Target, UPF0235 protein A2078_10635: MNRQKSKTADTCTLSVRIQPRASKNEISVMEDGGLKIRLTAPPVDGAANEALIRFLADTFSVTRSQVEIVSGHTSKNKIVRIEGISNGQVEEMLNRVPGRAKKLSHR

Starting minibinder, 87 residues: SRLRRFVGSLSPEEYRLFRNLAVAALNPADLRERMRALIPSEKRVFERLARKVGRRGAMRLIREMGREIGAGNRREDAEEEAEEGAQ

Predicted structure:
């Protein structure tokens, strides 16, 4: 377990819709406030789920063990719980990308 | 509409759980999975939703919101696929 996580006891729960086999890994905010996550991984459940966990861990600077899919393991629509960060912090990160179309990209 | 009025009455915390459940409701098995995964703080928030419109009313509105989310997802996916195909 990452010892730095003990500084924040909060959890964040995200409603995500994945799009596998995309040209790049990318996060954007949908009209209703949910997250669209494009993943380069193939649409095989295990591969897409692993890619989602890695992407979210990298995006929000937490470890992979802090990220858990709590619903939708075999669906494009998933609920993910992240320990060590609050919903408010996630919202601020996504809203503070100035001039962007509400997207964060990883290379 | 009844859904819009209900949503307008929700705190940010209540809305987040409501939307989580609505997304899960796109698939009944996913909704069952999500309900089993509720932690104590989420259970308390769900009780507040249920006090507003009854438990059965809350579940009905959750499913109704899920239908709207599903329709919106189909539109957004089509728009993004057209853009990706152009690149």
């Amino acid at each position: 377990m990452n010892r730095q996580k003990s500084k924040t006891a909060d959890t964040c729960t995200l409603s995500v819709r994945i799009q596998p086999r995309a040209s790049k890994n990318e996060i954007s905010v949908m009209e209703d406030g949910g997250l669209k996550i494009r993943l380069t991984a193939p649409p095989v459940d295990g591969a897409a789920n692993e890619a989602l966990i890695r992407f979210l861990a990298d995006t929000f600077s937490v470890t992979r063990s802090q990220v858990e899919i709590v619903s939708g393991h075999t669906s494009k629509n998933k609920i993910v719980r992240i320990e060590g960060i609050s919903n408010g912090q996630v919202e601020e990160m996504l809203n503070r990308v100035p001039g962007r179309a509400k997207k964060l990209s990883h290379r | 509409s009844r859904l819009r009025r209900f949503v307008g009455s929700l705190s940010p915390e209540e809305y987040r759980l409501f939307r989580n459940l609505a997304v899960a409701a796109l698939n009944p098995a996913d909704l069952r999975e999500r309900m089993r995964a509720l932690i104590p703080s989420e259970k308390r928030v769900f009780e507040r939703l249920a006090r507003k419109v009854g438990r059965r009313g809350a579940m009905r509105l959750i499913r109704e919101m899920g239908r709207e989310i599903g329709a919106g997802n189909r539109r957004e996916d089509a728009e993004e696929e057209a853009e990706e195909g152009a690149q």

The site lay mainly on the target's strands, including S15, R17, K36, S71, N77, I79 and R81. It extended to loop residues such as D32 and S75, and to the helical residues N87 and E91. The binder met this surface with helices 2 to 5. All structures and binding effects described here were predicted by computation, and none was measured. Each mutant was made from, and compared with, the best design so far, called the reference.

## Mutant 1: position 76

The substitution E to H at position 76, in helix 5, replaced a glutamate that only grazed target M30. The predicted effect was neutral, and the starting design remained the reference. The histidine just brushed target K36, so neither side chain appeared to contribute much.

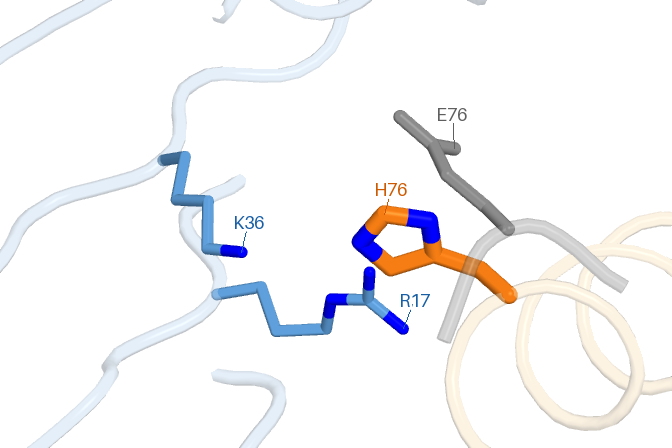
E to H at position 76 near target R17 and K36, with the old binder laid onto the new pose (old side chain gray, new one orange, target residues blue). In every panel, a dashed line is a polar contact in that particular model; a bond that most other predictions lack is treated as absent in the text.

## Mutant 2: position 30

In helix 3, D30 hydrogen-bonded to target S75 and, through its backbone, to target S71. With D to Y at position 30, the mutant was expected to be a far weaker binder and was dropped. It could not be placed reliably on the target, perhaps because the ring was too bulky for this spot.

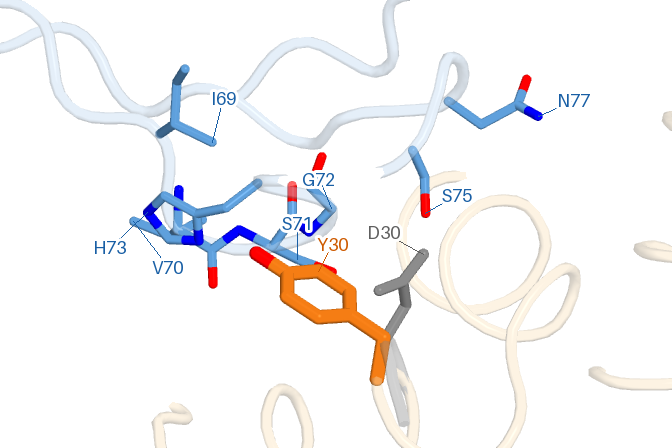
D to Y at position 30, laid onto the earlier pose, near target S71, G72, H73 and S75.

## Mutant 3: position 33

E to K at position 33 reversed the charge of a helix 3 residue that rested on target S71 and hydrogen-bonded to target H73 and the G72 backbone. Predicted binding was about the same, and the reference stood. The lysine only skimmed target V70, but a new hydrogen bond from binder E42 to target T13 may have offset the losses.

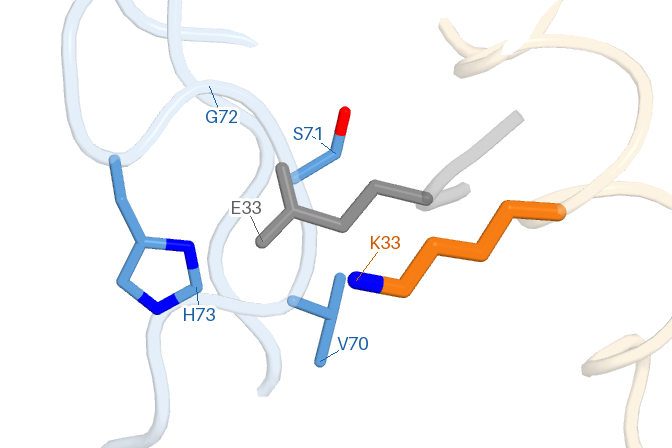
E to K at position 33, with target V70, S71, G72 and H73.

## Mutant 4: position 26

L26, in helix 2, lay against target N77. The predicted effect of L to I at position 26 was positive, and this mutant became the reference. Isoleucine touched the same residue, so the contacts alone did not explain the gain.

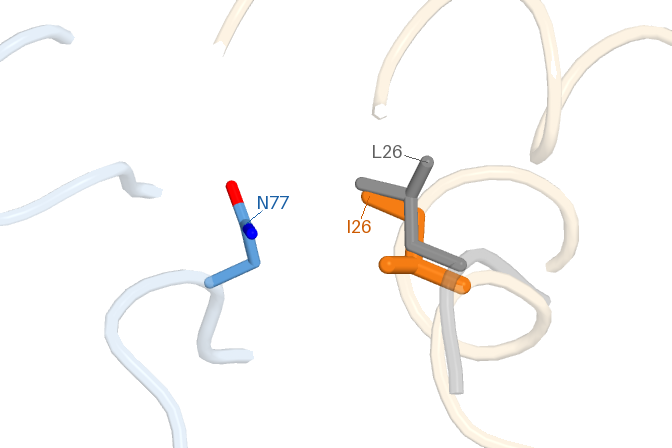
L to I at position 26 beside target N77.

## Mutant 5: position 66

G to A at position 66 added a methyl group to a helix 5 residue with no consistent target contact. The mutant was expected to be a stronger binder and was carried forward. Alanine made no lasting contact either, and binder I26 lost its packing against target N77. Since alanine favors helices more than glycine does, it may have steadied the binder's own fold.

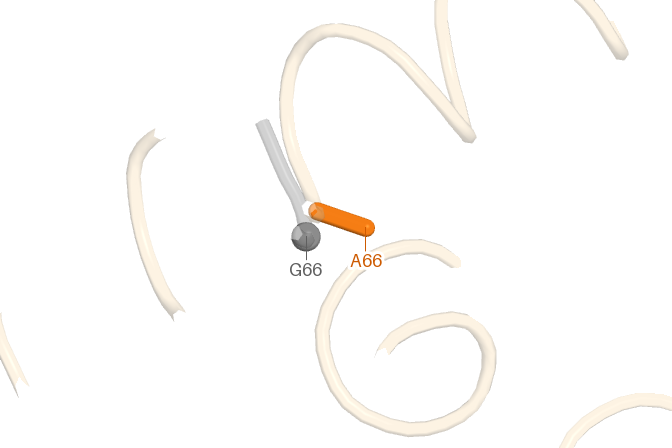
G to A at position 66, with no target residue close enough to draw.

## Mutant 6: position 30

D to Y at position 30 was tried again in the updated reference, where the aspartate touched target G72 and hydrogen-bonded to target S75. The predicted effect was strongly negative, so aspartate stayed. Once more no dependable pose emerged, consistent with a poor fit for tyrosine beside this target loop.

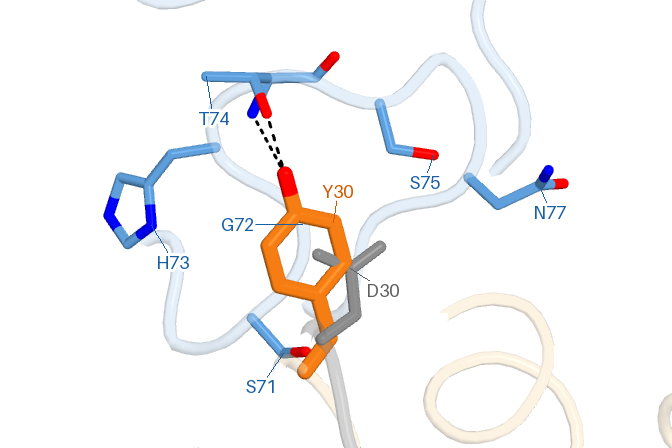
D to Y at position 30, with target S71 through S75 and N77.

## Mutant 7: position 23

V to S at position 23 put a small polar residue in helix 2, where valine packed against target I79. Expected binding hardly changed, and valine was retained. Serine made only glancing contact with target S15, N77 and I79. New hydrogen bonds may have compensated: binder Y15 to the target D32 backbone, the binder D30 backbone to target S71, and binder E80 to target Q19.

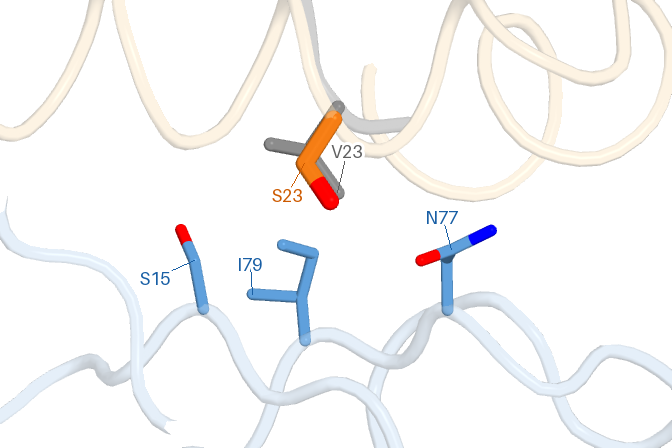
V to S at position 23, with target S15, N77 and I79.

## Mutant 8: position 77

Binder D77, in helix 5, formed salt bridges with target R17 and K76. D to N at position 77 had a negative predicted effect and was not kept. The asparagine offered only a hydrogen bond to R17. Binder E80 gained a salt bridge to R17 and contact with target Q19, but these apparently could not replace a charge serving both basic residues.

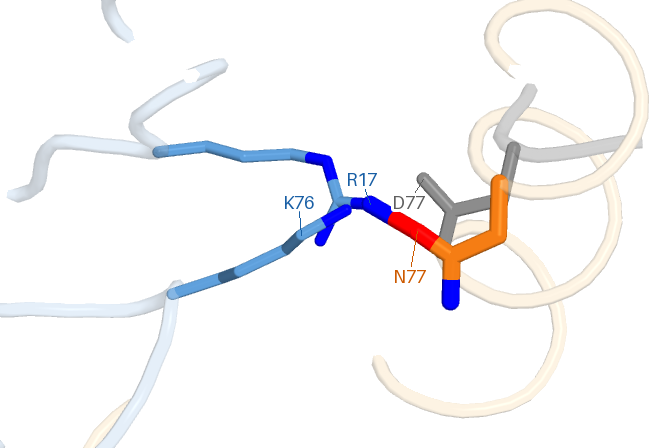
D to N at binder position 77, with target R17 and K76.

## Mutant 9: position 30

D to N at position 30 removed the charge, but preserved the size, of the residue contacting target G72 and S75. A weaker binder was expected, leaving the reference in place. Asparagine still touched G72 and made a backbone hydrogen bond to target S71, but lacked the bond to S75. This suggested that the carboxylate mattered as well as the size.

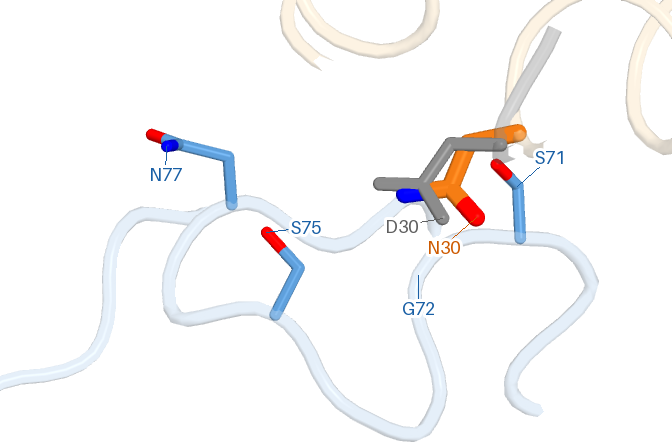
D to N at position 30, with target S71, G72, S75 and N77.

## Mutant 10: position 16

R to T at position 16 shortened a helix 2 side chain that leaned on target N87. The predicted effect was negative, and the substitution was discarded. Threonine only grazed target T13 and was probably too short to reach the target's helix.

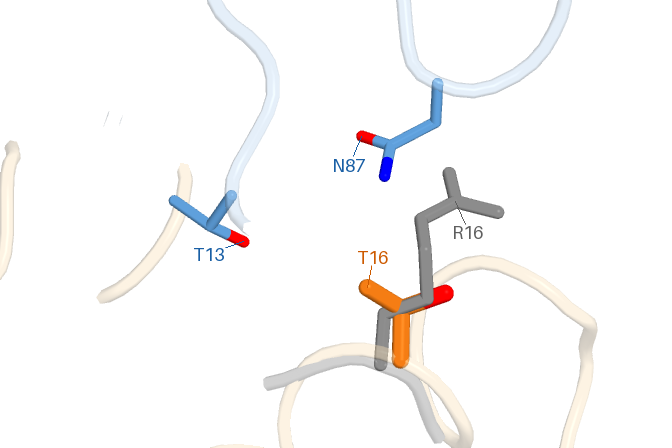
R to T at position 16, with target T13 and N87.

## Mutant 11: position 16

The same arginine, against target N87, was replaced by the substitution R to S at position 16. This mutant was also expected to be a weaker binder, so arginine remained. Serine held no persistent target contact, which supported the inference that reach mattered here.

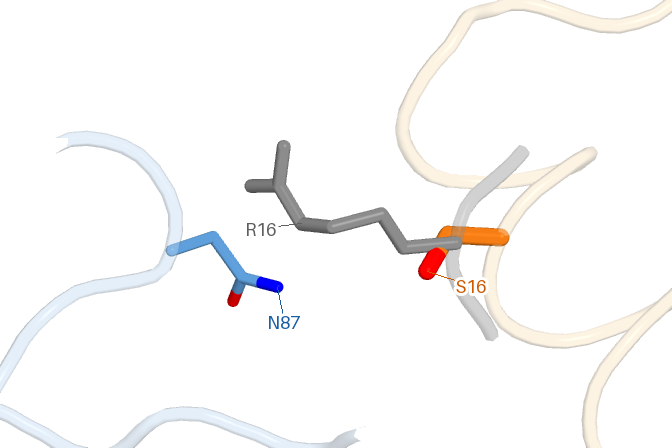
R to S at position 16, with target N87.

## Mutant 12: position 20

N20, in helix 2, hydrogen-bonded to target S15 and touched target I79. For N to L at position 20, the predicted effect was large and negative, and the reference was unchanged. Leucine packed against target T13 and I79, and the pose shifted. Binder Y15 gained a hydrogen bond to the target D32 backbone, but binder D30 lost target G72 and S75, and binder E33 lost target S71. The amide's hydrogen bonding, which a leucine side chain cannot supply, probably helped align the binder.

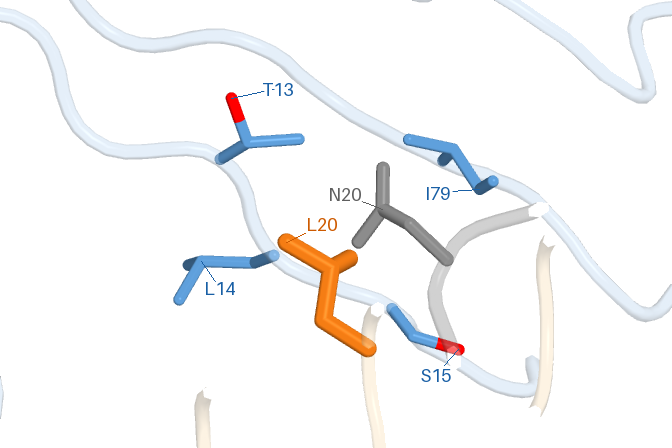
N to L at position 20, with target T13, L14, S15 and I79.

## Mutant 13: position 34

R to F at position 34 replaced a helix 3 arginine that lay against target V70, S71 and I79, close to the like charge of target R81. The mutant was expected to be a far stronger binder and became the reference. Phenylalanine packed against target T13, V70 and I79, probably suiting this largely nonpolar patch while relieving charge repulsion. Binder Y15 gained packing with target D32 and a hydrogen bond to its backbone, while binder R19 traded its D32 salt bridge for a hydrogen bond to target S15.

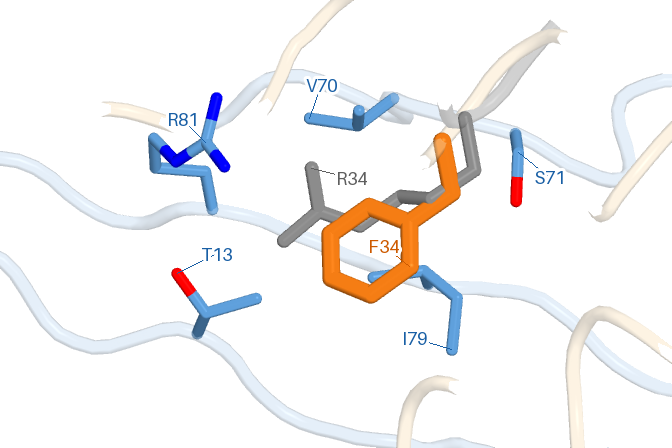
R to F at position 34, with target T13, V70, S71, I79 and R81.

## Mutant 14: position 42

In helix 4, E42 made a hydrogen bond to target T13 and a salt bridge with target R81. E to L at position 42 had a strongly negative predicted effect and was set aside. Leucine found no stable contact. Binder R19 regained its salt bridge with target D32 but lost target G33, and binder N20 lost its hydrogen bond to target S15. The glutamate thus seemed to anchor more than its immediate surroundings.

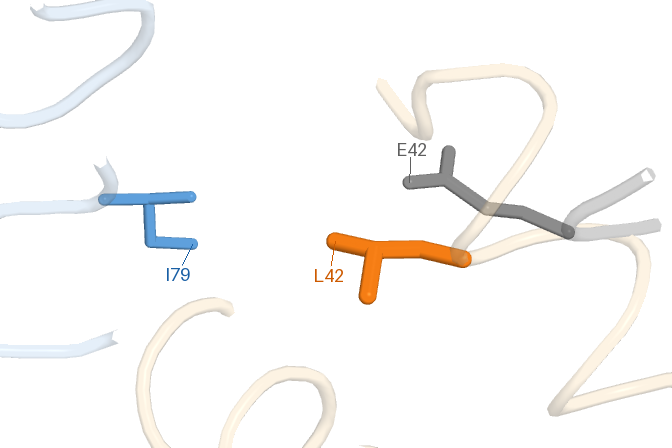
E to L at position 42 near target I79, with the old binder laid onto the new pose.

## Mutant 15: position 15

Y to F at position 15 removed the hydroxyl from a helix 2 residue that touched target D32 and hydrogen-bonded to its backbone. The predicted effect was neutral, and tyrosine was kept. Phenylalanine scarcely reached D32. Binder R19 exchanged its packing there and its contacts with target G33 for a D32 salt bridge, possibly balancing the loss.

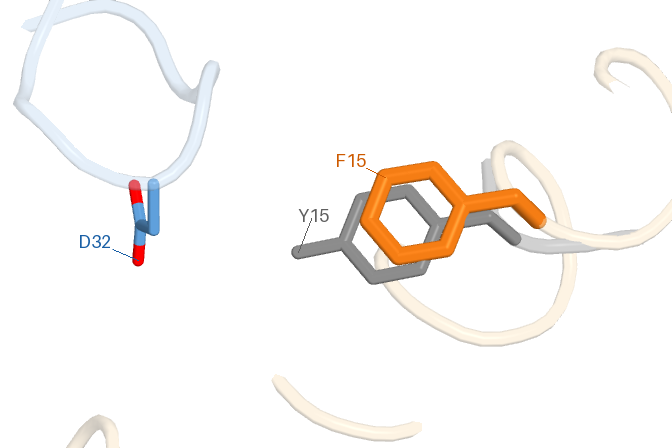
Y to F at position 15 beside target D32.

## Mutant 16: position 50

A50, in helix 4, had no regular contact with the target. After A to V at position 50, binding was expected to be similar, and the reference stood. Valine likewise made no lasting contact, and the loss of the hydrogen bond from binder N73 to target N77 carried no evident cost.

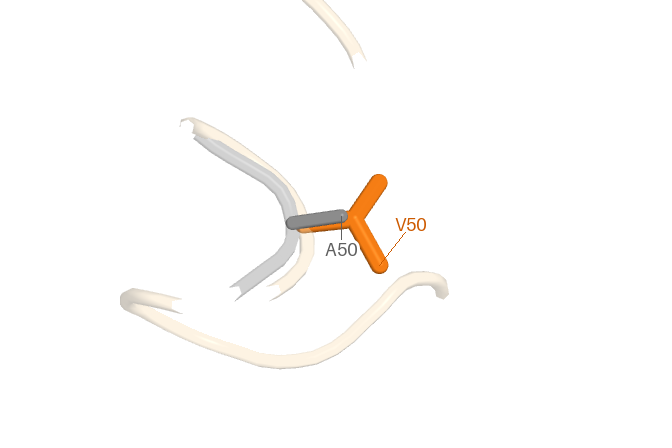
A to V at position 50, with no target residue near enough to show.

## Mutant 17: position 39

I to T at position 39 altered a binder loop residue that rested on target T11 and R81. Predicted binding stayed about level, and the substitution was not adopted. Threonine kept only the R81 contact, suggesting that packing against T11 was dispensable.

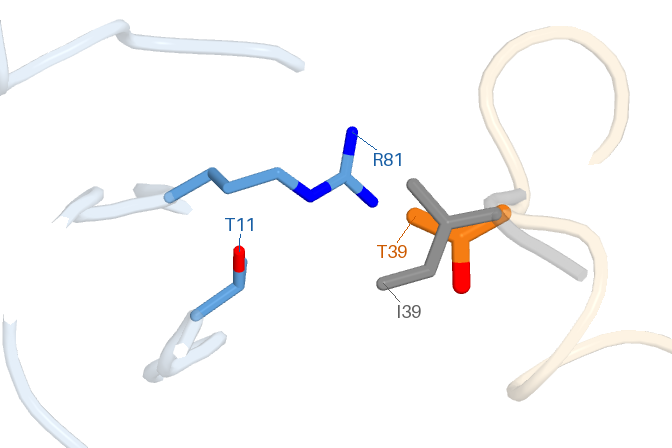
I to T at position 39, with target T11 and R81.

## The final design and what the target favored

The best design was mutant 13, which combined L to I at position 26, G to A at position 66 and R to F at position 34. It was expected to be a far stronger binder than the start, and its interface was predicted with confidence.

Final sequence: SRLRRFVGSLSPEEYRLFRNLAVAAINPADLREFMRALIPSEKRVFERLARKVGRRGAMRLIREMAREIGAGNRREDAEEEAEEGAQ

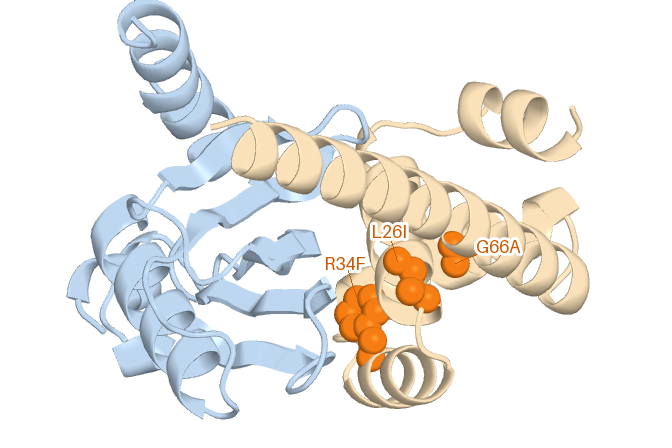
The whole final complex, with the target pale blue, the binder pale orange and the side chains that differ from the start as orange spheres.

The predictions favored a nonpolar center surrounded by specific polar contacts. At the center, phenylalanine at binder position 34 covered target T13, V70 and I79. Around it, the preferred residues were asparagine at 20 for hydrogen bonding to target S15, glutamate at 42 for target T13 and R81, and aspartate at 77 for target R17. Position 30 did best with a small acid beside the target's G72 loop, and position 16 with a long arginine, which reached target N87 and E91 in the final model. Isoleucine at 26 and alanine at 66 also helped without adding contacts, while positions 15, 23, 33, 39, 50 and 76 each tolerated the one substitution tried.

The predictions argued against a positive charge at binder position 34 near target R81, leucine in place of the polar anchors at 20 and 42, tyrosine at 30, neutral amides at 30 and 77, and short side chains at 16.